Target, a putative restriction endonuclease domain-containing protein from Cyanobacteriota: MIANQDRNYMSPEEYLEWEAKHPLKHEYTNGEILAMTGGTIAHNEISVNLTTALKNHLRGKGCKVLMADSKLGVSESGPFYYPDVMVTCNEQDKRAKTMINFPCLIAEVLSPGTEGFDRGEKFQNYRQISTLREYLLVSADQKMVECFRLNEKGLWELSTYGEGDEIELTSVDFQVPLELIYEEVVFSEN
Starting binder, a minibinder of 66 residues: DMVEVEVQKGDVTFVVQVYRGFDGDWKVEVHRLRDGRLVLVHYEEFDADEDEDDVLAKAIAEALSQ

Backbone model:
Amino acid sequence: MIANQDRNYMSPEEYLEWEAKHPLKHEYTNGEILAMTGGTIAHNEISVNLTTALKNHLRGKGCKVLMADSKLGVSESGPFYYPDVMVTCNEQDKRAKTMINFPCLIAEVLSPGTEGFDRGEKFQNYRQISTLREYLLVSADQKMVECFRLNEKGLWELSTYGEGDEIELTSVDFQVPLELIYEEVVFSEN
Amino acid sequence: DMVEVEVQKGDVTFVVQVYRGFDGDWKVEVHRLRDGRLVLVHYEEFDADEDEDDVLAKAIAEALSQ
């Protein structure tokens, strides 16, 4: 039973029990449950390209690369998300079955309807994760990547990568031509 | 297989989703569209043997009652 006066809200515990029994994935923040929407083929292909490149690079180096459908818990009481791509090198996370808590890298492939959320509220919550060092926003409609990187002063610096650039992810010692992330991607027309 | 319908009530858009769960029962989600996000405002289940069109009609009525 939901204990608050707003009958549409669940506690974190109620959400976790409810969501585990459903075929569809839902994110959770501040008592609200958010449905996942489908992405375009371009969105999917970008995620596959990034995951593949990271997996090949990190093989044997003690880190896991995870795609969508793997849950991230920012804290015990949430929020709970399904980021497009995550990397964790944390020993507890490497033994996890359904949810990780300590990624060093998160990437979101942008959708027009959710870009503001990915740049604002989601990033604000992700900064609470003590292990997080880099947050990528990957465009799905042009060859452009933005990387927010935590520096030694505790500040988040923005780097922007466009066509012809090499993307650098210092948290995982990863550097590839941006073109690899967009390999064989056909962008949606507007 | 999911059936999805937009329902307009004044200046508020709801998105109704009706689908089969793992147990074969109908699952109904009513979402309020807010800043590009689908926020769940109502959830309900119906027996597997209920007609899809009847379940959808009830879900639309629920969205309009929000």
């Amino acid at each position: 039973m939901i204990a608050n006066q707003d009958r549409n809200y669940m506690s974190p515990e109620e959400y976790l029990e409810w969501e585990a029994k459903h075929p569809l994935k839902h994110e959770y923040t501040n008592g609200e449950i958010l449905a996942m929407t489908g992405g375009t083929i371009a969105h999917n292909e970008i995620s596959v390209n990034l995951t593949t490149a990271l997996k090949n690079h990190l093989r044997g180096k003690g880190c896991k690369v995870l795609m969508a459908d793997s849950k991230l818990g920012v804290s015990e009481s949430g929020p709970f998300y399904y980021p497009d791509v995550m990397v964790t090198c944390n020993e507890q996370d490497k033994r996890a079955k359904t949810m990780i808590n300590f990624p060093c890298l998160i990437a979101e492939v942008l959708s027009p309807g959710t870009e503001g959320f990915d740049r604002g509220e989601k990033f604000q919550n992700y900064r609470q994760i003590s292990t997080l060092r880099e947050y990528l926003l990957v465009s799905a409609d042009q060859k452009m990547v933005e990387c927010f990187r935590l520096n030694e002063k505790g500040l988040w610096e923005l780097s922007t990568y466009g066509e012809g650039d090499e993307i650098e992810l210092t948290s995982v010692d990863f550097q590839v031509p941006l073109e690899l992330i967009y390999e064989e991607v056909v962008f949606s027309e507007n | 297989d999911m059936v999805e319908v937009e329902v307009q009530k004044g200046d508020v858009t709801f998105v109704v989703q009706v689908y089969r769960g793992f147990d074969g029962d109908w699952k109904v989600e009513v979402h309020r569209l807010r800043d590009g996000r689908l926020v769940l405002v109502h959830y309900e289940e119906f027996d597997a043997d209920e007609d899809e069109d009847d379940v959808l009609a009830k879900a639309i009525a629920e969205a309009l009652s929000q």

The site on the target combined a strand, E32 to A35, with nearby helix and loop residues, including W18, K21, H22, P23, H26 and F117. It offered greasy surface at W18, I33, L34 and F117, and charged or polar groups at E32 and H26. In the starting design, the binder's strand 4 ran along the target strand: the backbones of binder L38 and L40 hydrogen-bonded with those of target A35 and I33. Binder L40 and Y43 packed on target W18, while binder R37 lay against target L34 and F117 and formed a salt bridge with target E121. From strand 3, binder E29 hydrogen-bonded to target H26, and binder R34 paired with target E32. Binder Y19 and F22 covered the target's loop around P23.

Structures and outcomes alike came from a computational model. They are plausible predictions, and none has been measured. Each candidate was compared with the incumbent, the best design up to that point.

## Candidate 1: R37L

This change replaced a charged residue in the binder's strand 4 with a greasy one. The candidate was a better predicted binder and became the incumbent. R37 had packed on target L34 and F117 and formed a salt bridge with target E121. L37 gave up the salt bridge but kept both packing contacts. A likely reason is that a nonpolar side chain suits these two nonpolar neighbors better.

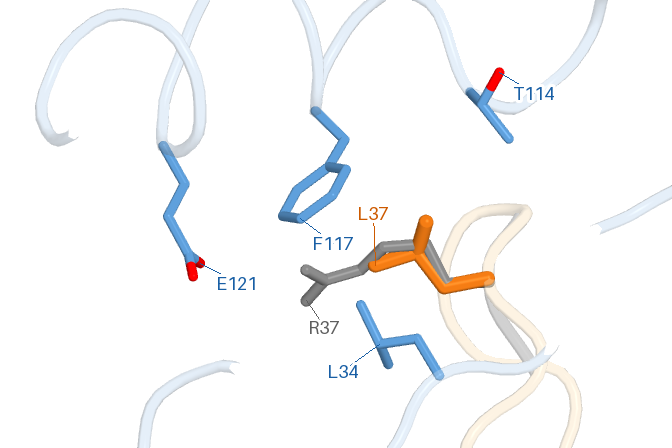
Close-up of R37L, with the old side chain in gray, the new one in orange and target residues L34, T114, F117 and E121 in blue. Here and below, any dashes link polar atoms that lie close in one sampled model; the discussion ignores those that don't recur across predictions.

## Candidate 2: Y43F

Here a tyrosine near the end of the binder's strand 4 lost its hydroxyl group. The predicted effect was neutral, and the incumbent stayed. Y43 had packed on target W18 and H22 and hydrogen-bonded to H22. F43 kept W18, lost H22 and packed on target I2 instead. The new greasy contact may have offset the lost hydrogen bond.

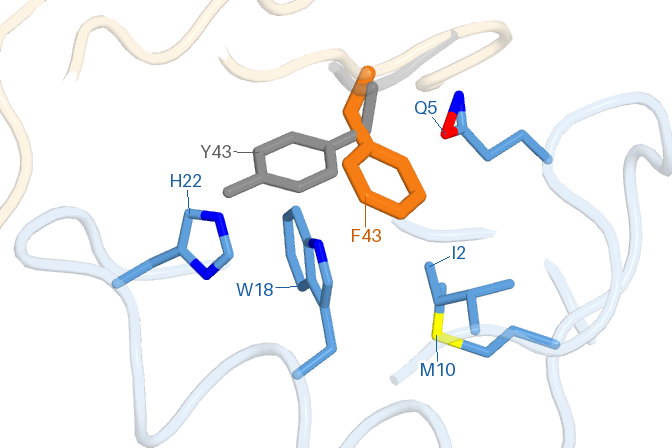
Close-up of Y43F with target residues I2, Q5, M10, W18 and H22.

## Candidate 3: D35S

The change swapped a charged loop residue of the binder for a small polar one. By the model, the candidate was no more and no less likely to bind, so the incumbent was retained. Both D35 and S35 had only marginal contact with target G113. With so little interface at stake, a neutral result is unsurprising.

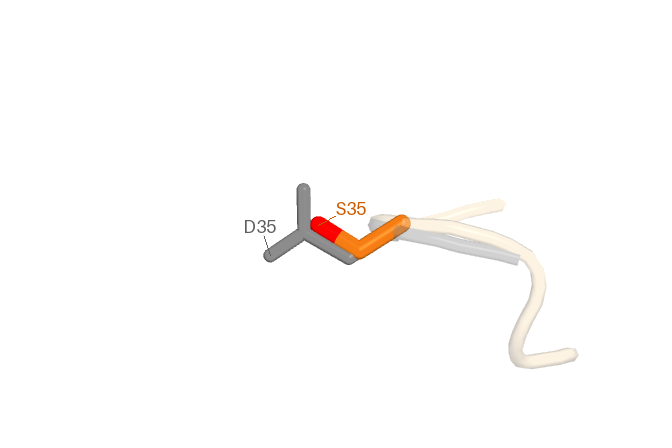
Close-up of D35S, where no target residue is close enough to be drawn.

## Candidate 4: Q17R

This change put a longer, positively charged side chain in the binder's strand 2. It was favored by the calculation, and the candidate became the incumbent. Q17 had made only slight contact with target L24 and A35. The side chain of R17 hydrogen-bonded to the backbone of target M36. Arginine's extra length probably helped it reach that partner.

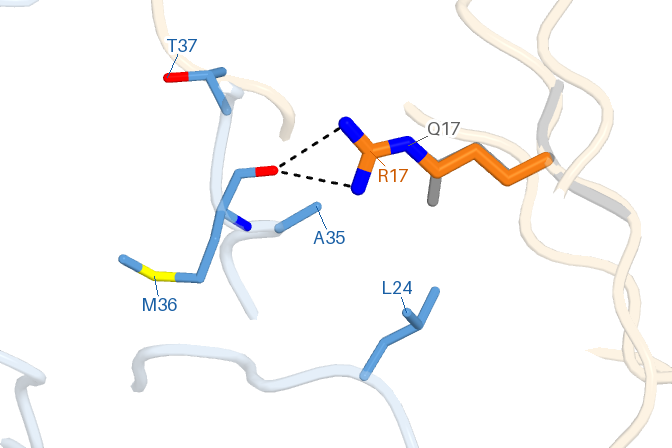
Close-up of Q17R with target residues L24, A35, M36 and T37.

## Candidate 5: R17V and D35Q

Two changes came together, one in the binder's strand 2 and one in its loop at position 35. The modelled interaction got weaker, and the incumbent was kept. V17 lost the hydrogen bond to the backbone of target M36 and only grazed target L24, although binder M2 newly packed on L24. Q35 stayed at the margin near target G113, as D35 had. The lost hydrogen bond is the likelier cause, since valine's side chain cannot form one, but the pair was not separated.

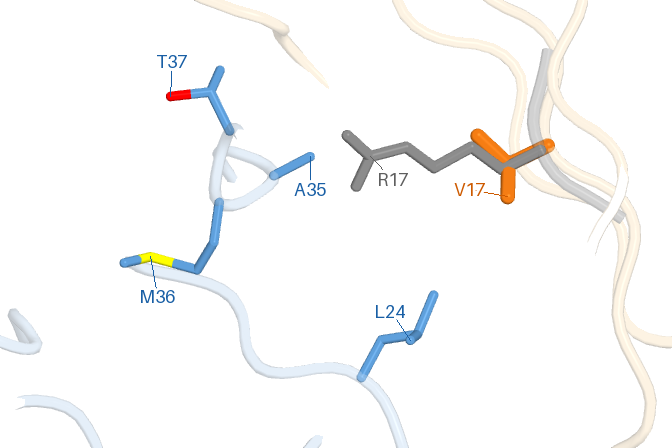
Close-up of R17V with target residues L24, A35, M36 and T37.

## Candidate 6: F22Y and L40K

One change added a hydroxyl group to a binder loop residue, and the other put a charge in the middle of strand 4. Together they were strongly disfavored by the calculation, and the incumbent stood. F22 had packed on target K21, H22 and P23; L40 had packed on target W18 and I33 and shared a backbone hydrogen bond with I33. The model could no longer place either new residue with confidence. A charged lysine facing W18 and I33 is a plausible culprit, though F22Y may have contributed.

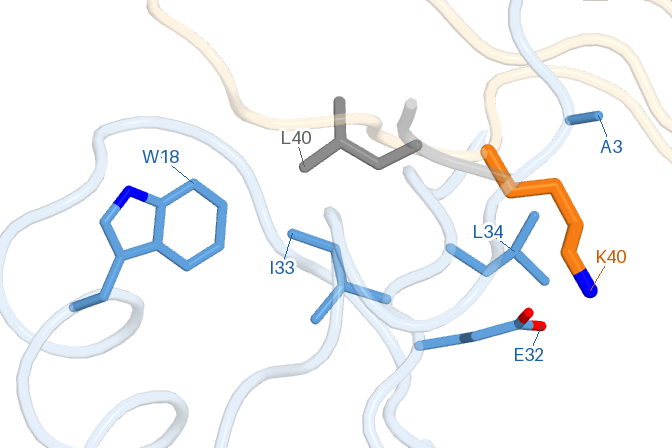
Close-up of L40K with target residues A3, W18, E32, I33 and L34.

## Candidate 7: Y43F

The change from the second candidate was tried again, now with L37 and R17 in the binder. The predicted effect was again negligible, and the incumbent did not change. F43 kept its packing on target W18 but lost both the packing and the hydrogen bond to target H22, this time without gaining I2. The aromatic ring on W18 may therefore matter more here than the hydroxyl group.

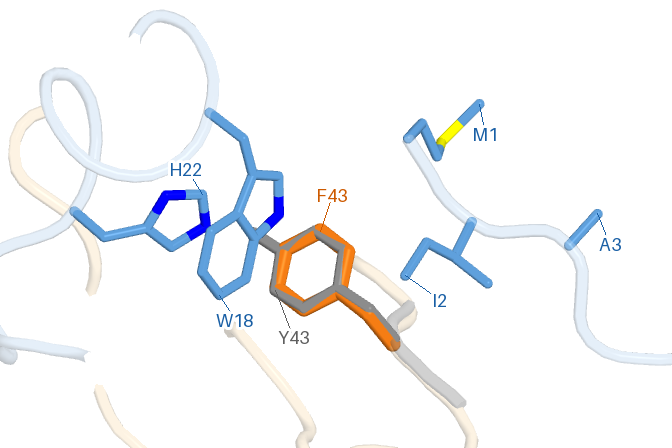
Close-up of Y43F with target residues M1, I2, A3, W18 and H22.

## Candidate 8: V16I

This change slightly enlarged a greasy residue in the binder's strand 2. The candidate was predicted to bind about as well as the incumbent, which was retained. Neither V16 nor I16 had a lasting contact with the target, so the interface gave little reason to expect a difference.

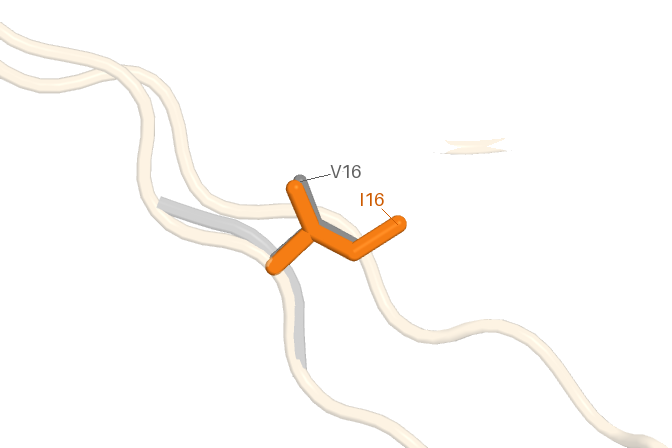
Close-up of V16I, where no target residue is close enough to be drawn.

## Candidate 9: R17A and V41H

The first change cut the strand 2 arginine back to a small side chain; the second put a histidine in the binder's strand 4. The pair made a much poorer predicted binder, and the incumbent was kept. A17 lost the hydrogen bond to the backbone of target M36. Neither V41 nor H41 held a steady contact, yet the whole predicted pose shifted. Alanine cannot replace arginine's hydrogen bond, but the share owed to each change remains unknown.

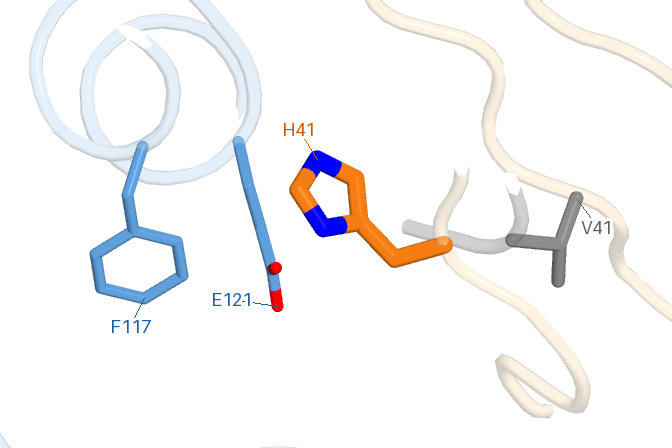
Close-up of V41H, with the old binder laid onto the new pose and target residues F117 and E121.

## Candidate 10: L40V and E44D

Both changes shortened side chains in the binder's strand 4. The modelled interaction got stronger, and the candidate became the incumbent. V40 kept its packing and backbone hydrogen bond with target I33 but gave up target W18. D44 packed on target N4, which E44 had not touched. Elsewhere, binder K27 gained packing on target H22 while Y43 lost its packing and hydrogen bond there. This mixture of gains and losses does not explain the improvement, nor does it show which change was responsible.

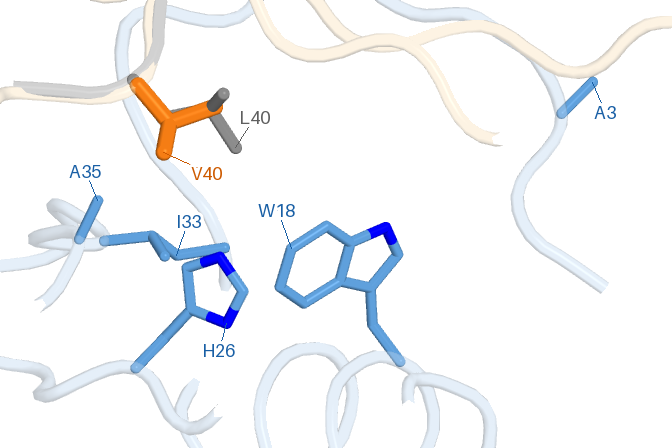
Close-up of L40V with target residues A3, W18, H26, I33 and A35.

## Candidate 11: D51E

This change lengthened an acidic side chain in a binder loop while keeping its charge. The calculation favored neither version, and the incumbent stayed. Neither D51 nor E51 had a steady contact with the target, which fits the flat result.

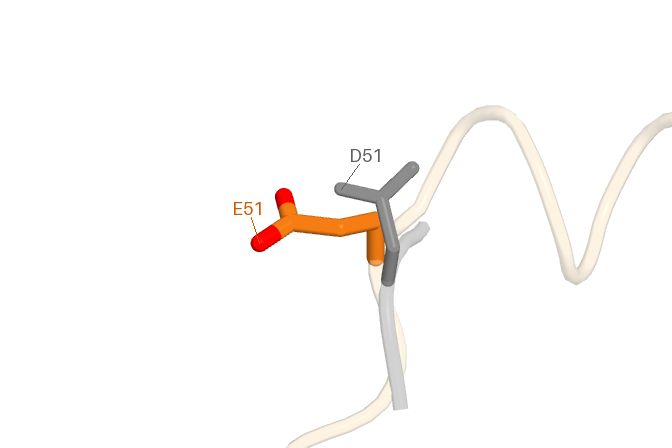
Close-up of D51E, where no target residue is close enough to be drawn.

## Candidate 12: R34Y

An aromatic side chain replaced a positive charge in the binder's strand 3. By the model, the candidate was far less likely to bind, and the incumbent was retained. R34 had formed a salt bridge with target E32; Y34 could not be placed with confidence. Tyrosine has no positive charge to pair with that glutamate, which is the probable reason.

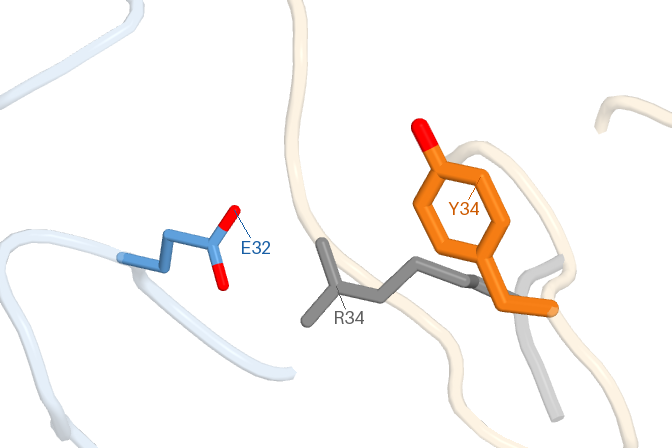
Close-up of R34Y, with the variant laid onto the earlier design's pose and target residue E32.

## Candidate 13: V40T

Threonine is close to valine in size but more polar, and here it took valine's place in the binder's strand 4. The candidate was a poorer predicted binder, leaving the incumbent in place. T40 kept both the packing and the backbone hydrogen bond with target I33, and binder L37 even gained packing on target T114. The contacts alone do not account for the loss, but a polar group beside greasy I33 may have been unwelcome.

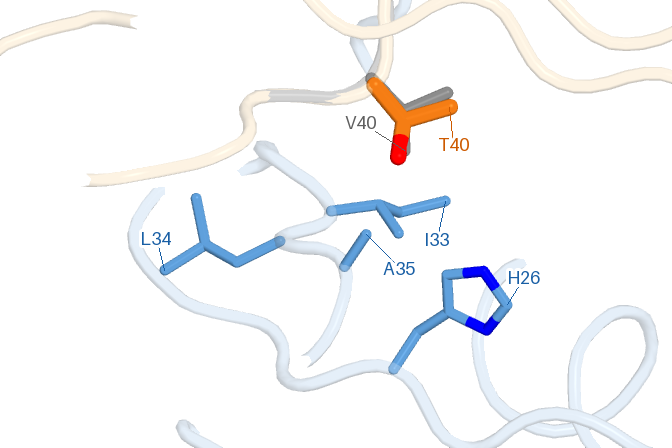
Close-up of V40T with target residues H26, I33, L34 and A35.

## Candidate 14: V40L

This change restored the original leucine at binder position 40, with D44 still present. Its predicted effect was negative, so V40 stayed in the incumbent. L40 regained packing on target W18 and kept its contacts with I33, while Y43 recovered its packing and hydrogen bond to target H22. More contacts did not mean a better prediction, and they leave the result unexplained. The comparison does show that valine was preferred over leucine here once D44 was in place.

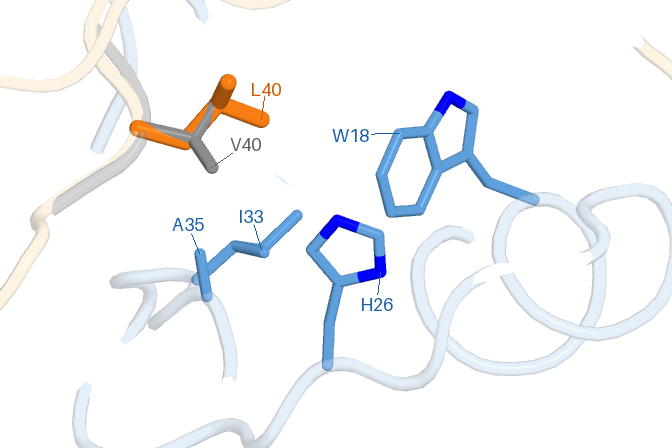
Close-up of V40L with target residues W18, H26, I33 and A35.

## Candidate 15: E29I

In the binder's strand 3, a greasy side chain replaced an acidic one. The modelled interaction became much weaker, and the incumbent was kept. E29 had packed on target H26 and hydrogen-bonded to it, whereas I29 had no confidently predicted position. Isoleucine's side chain cannot make that hydrogen bond, which probably explains much of the loss.

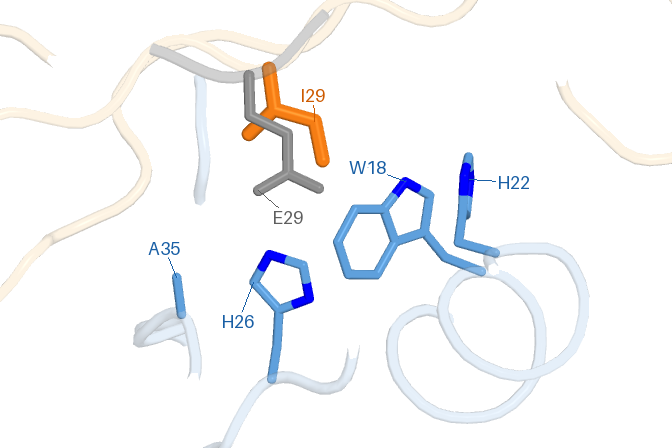
Close-up of E29I with target residues W18, H22, H26 and A35.

## Candidate 16: F22M and V41Y

One change replaced an aromatic loop residue of the binder with a flexible greasy one; the other put a large aromatic in strand 4. Together they were disfavored by the calculation, and the incumbent remained. M22 still packed on target K21, H22 and P23. V41 had lightly touched target Q5, D6 and R7, while Y41 made only slight contact with target N8. The loss of aromaticity at 22 or the added bulk at 41 could be to blame, and the contacts do not decide between them.

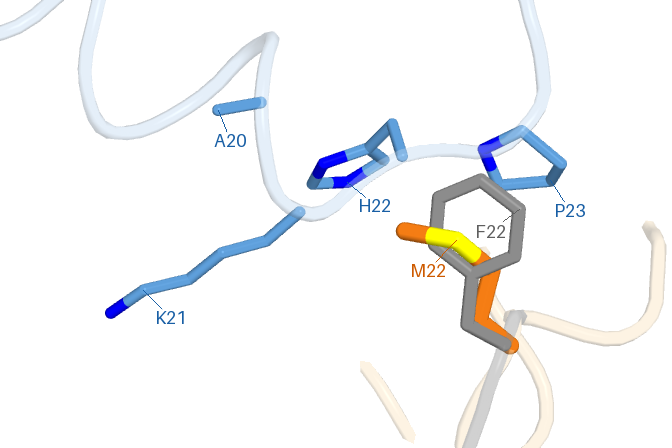
Close-up of F22M with target residues A20, K21, H22 and P23.

## Candidate 17: V41N

This time position 41 in the binder's strand 4 changed alone, from a greasy residue to a polar one. The prediction was essentially level with the incumbent, which was retained. N41 kept the faint contacts with target Q5, D6 and R7 and added an equally faint one with N8. At such a lightly engaged position, the change in polarity seems to have mattered little.

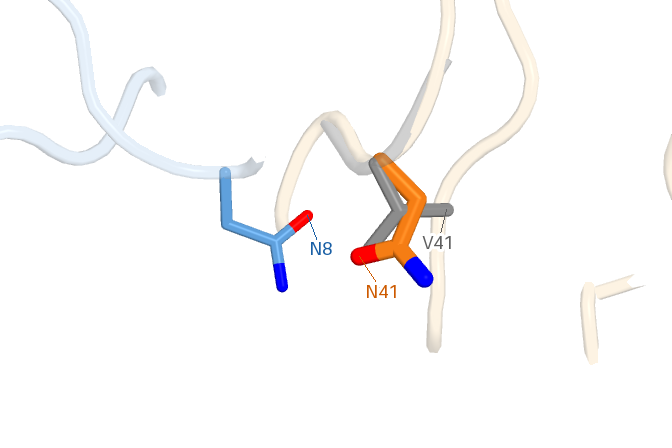
Close-up of V41N with target residue N8.

## Candidate 18: R34K

Lysine kept the positive charge at binder position 34 in strand 3. Even so, the candidate was less likely to bind, by the model, and the incumbent stood. R34's salt bridge with target E32 was lost, and K34 found no steady contact in its place. Positive charge alone was apparently not enough; the side chain also had to engage E32.

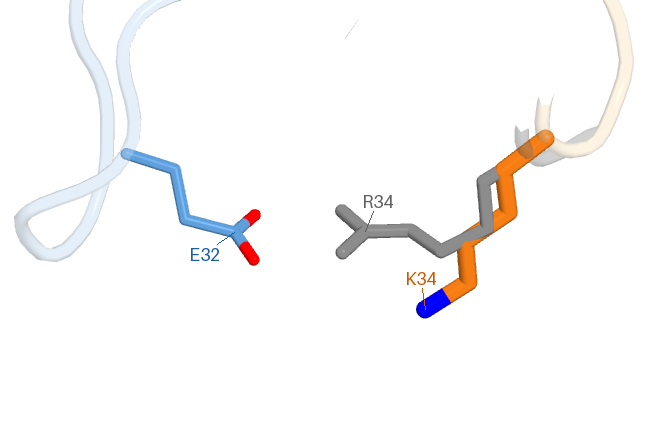
Close-up of R34K with target residue E32.

## Final design and lessons

The overall best design was the incumbent left by candidate 10, carrying R37L, Q17R, L40V and E44D. It was predicted to be a far better binder than the starting design, with a confidently modelled interface.

Final binder: DMVEVEVQKGDVTFVVRVYRGFDGDWKVEVHRLRDGLLVVVHYDEFDADEDEDDVLAKAIAEALSQ

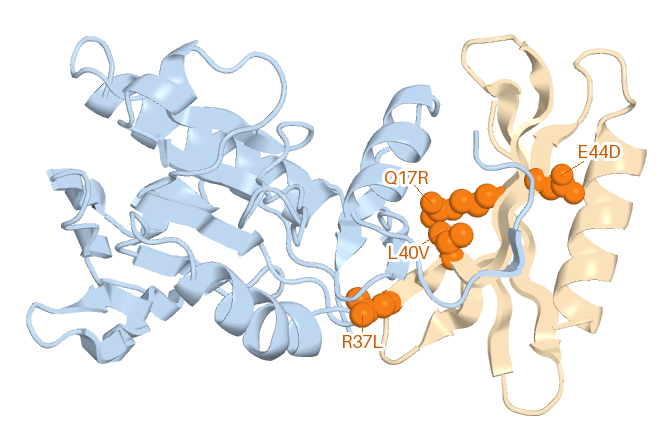
The whole final complex, with the target in pale blue, the binder in pale orange and the side chains that differ from the start as orange spheres.

The predictions favored a binder that lines its strand 4 along the target's E32 to A35 strand. Backbone hydrogen bonds from binder L38 and V40 to target A35 and I33 held that arrangement together. Position 40 called for a compact, greasy side chain: valine outranked both threonine and leucine, and lysine appeared in a candidate that failed badly alongside F22Y. At 37, leucine against target L34 and F117 was preferred to arginine, even at the cost of a salt bridge.

Strand 3 needed specific polar partners. Binder position 34 wanted arginine for target E32, as neither lysine nor tyrosine kept the salt bridge. Position 29 wanted a side chain able to hydrogen-bond to target H26, as glutamate did and isoleucine could not. In strand 2, arginine at 17 was favored for reaching the backbone of target M36. Valine and alanine lost that bond, though both were tested alongside other changes.

Position 43 accepted tyrosine or phenylalanine, so an aromatic ring near target W18 was sufficient in the model. Phenylalanine at 22 is worth keeping against target K21, H22 and P23, but with less certainty, because both replacements came with a second change. D44 was part of an improved pair and was never tested alone.

The clearest things to avoid were losing the polar partners of target E32 and H26 and putting polarity at position 40. Changes at 16 and 51, away from steady contact, made little difference, as did D35S and V41N at the margins. Nor was adding contacts a reliable guide, since V40L gained several and still ranked lower.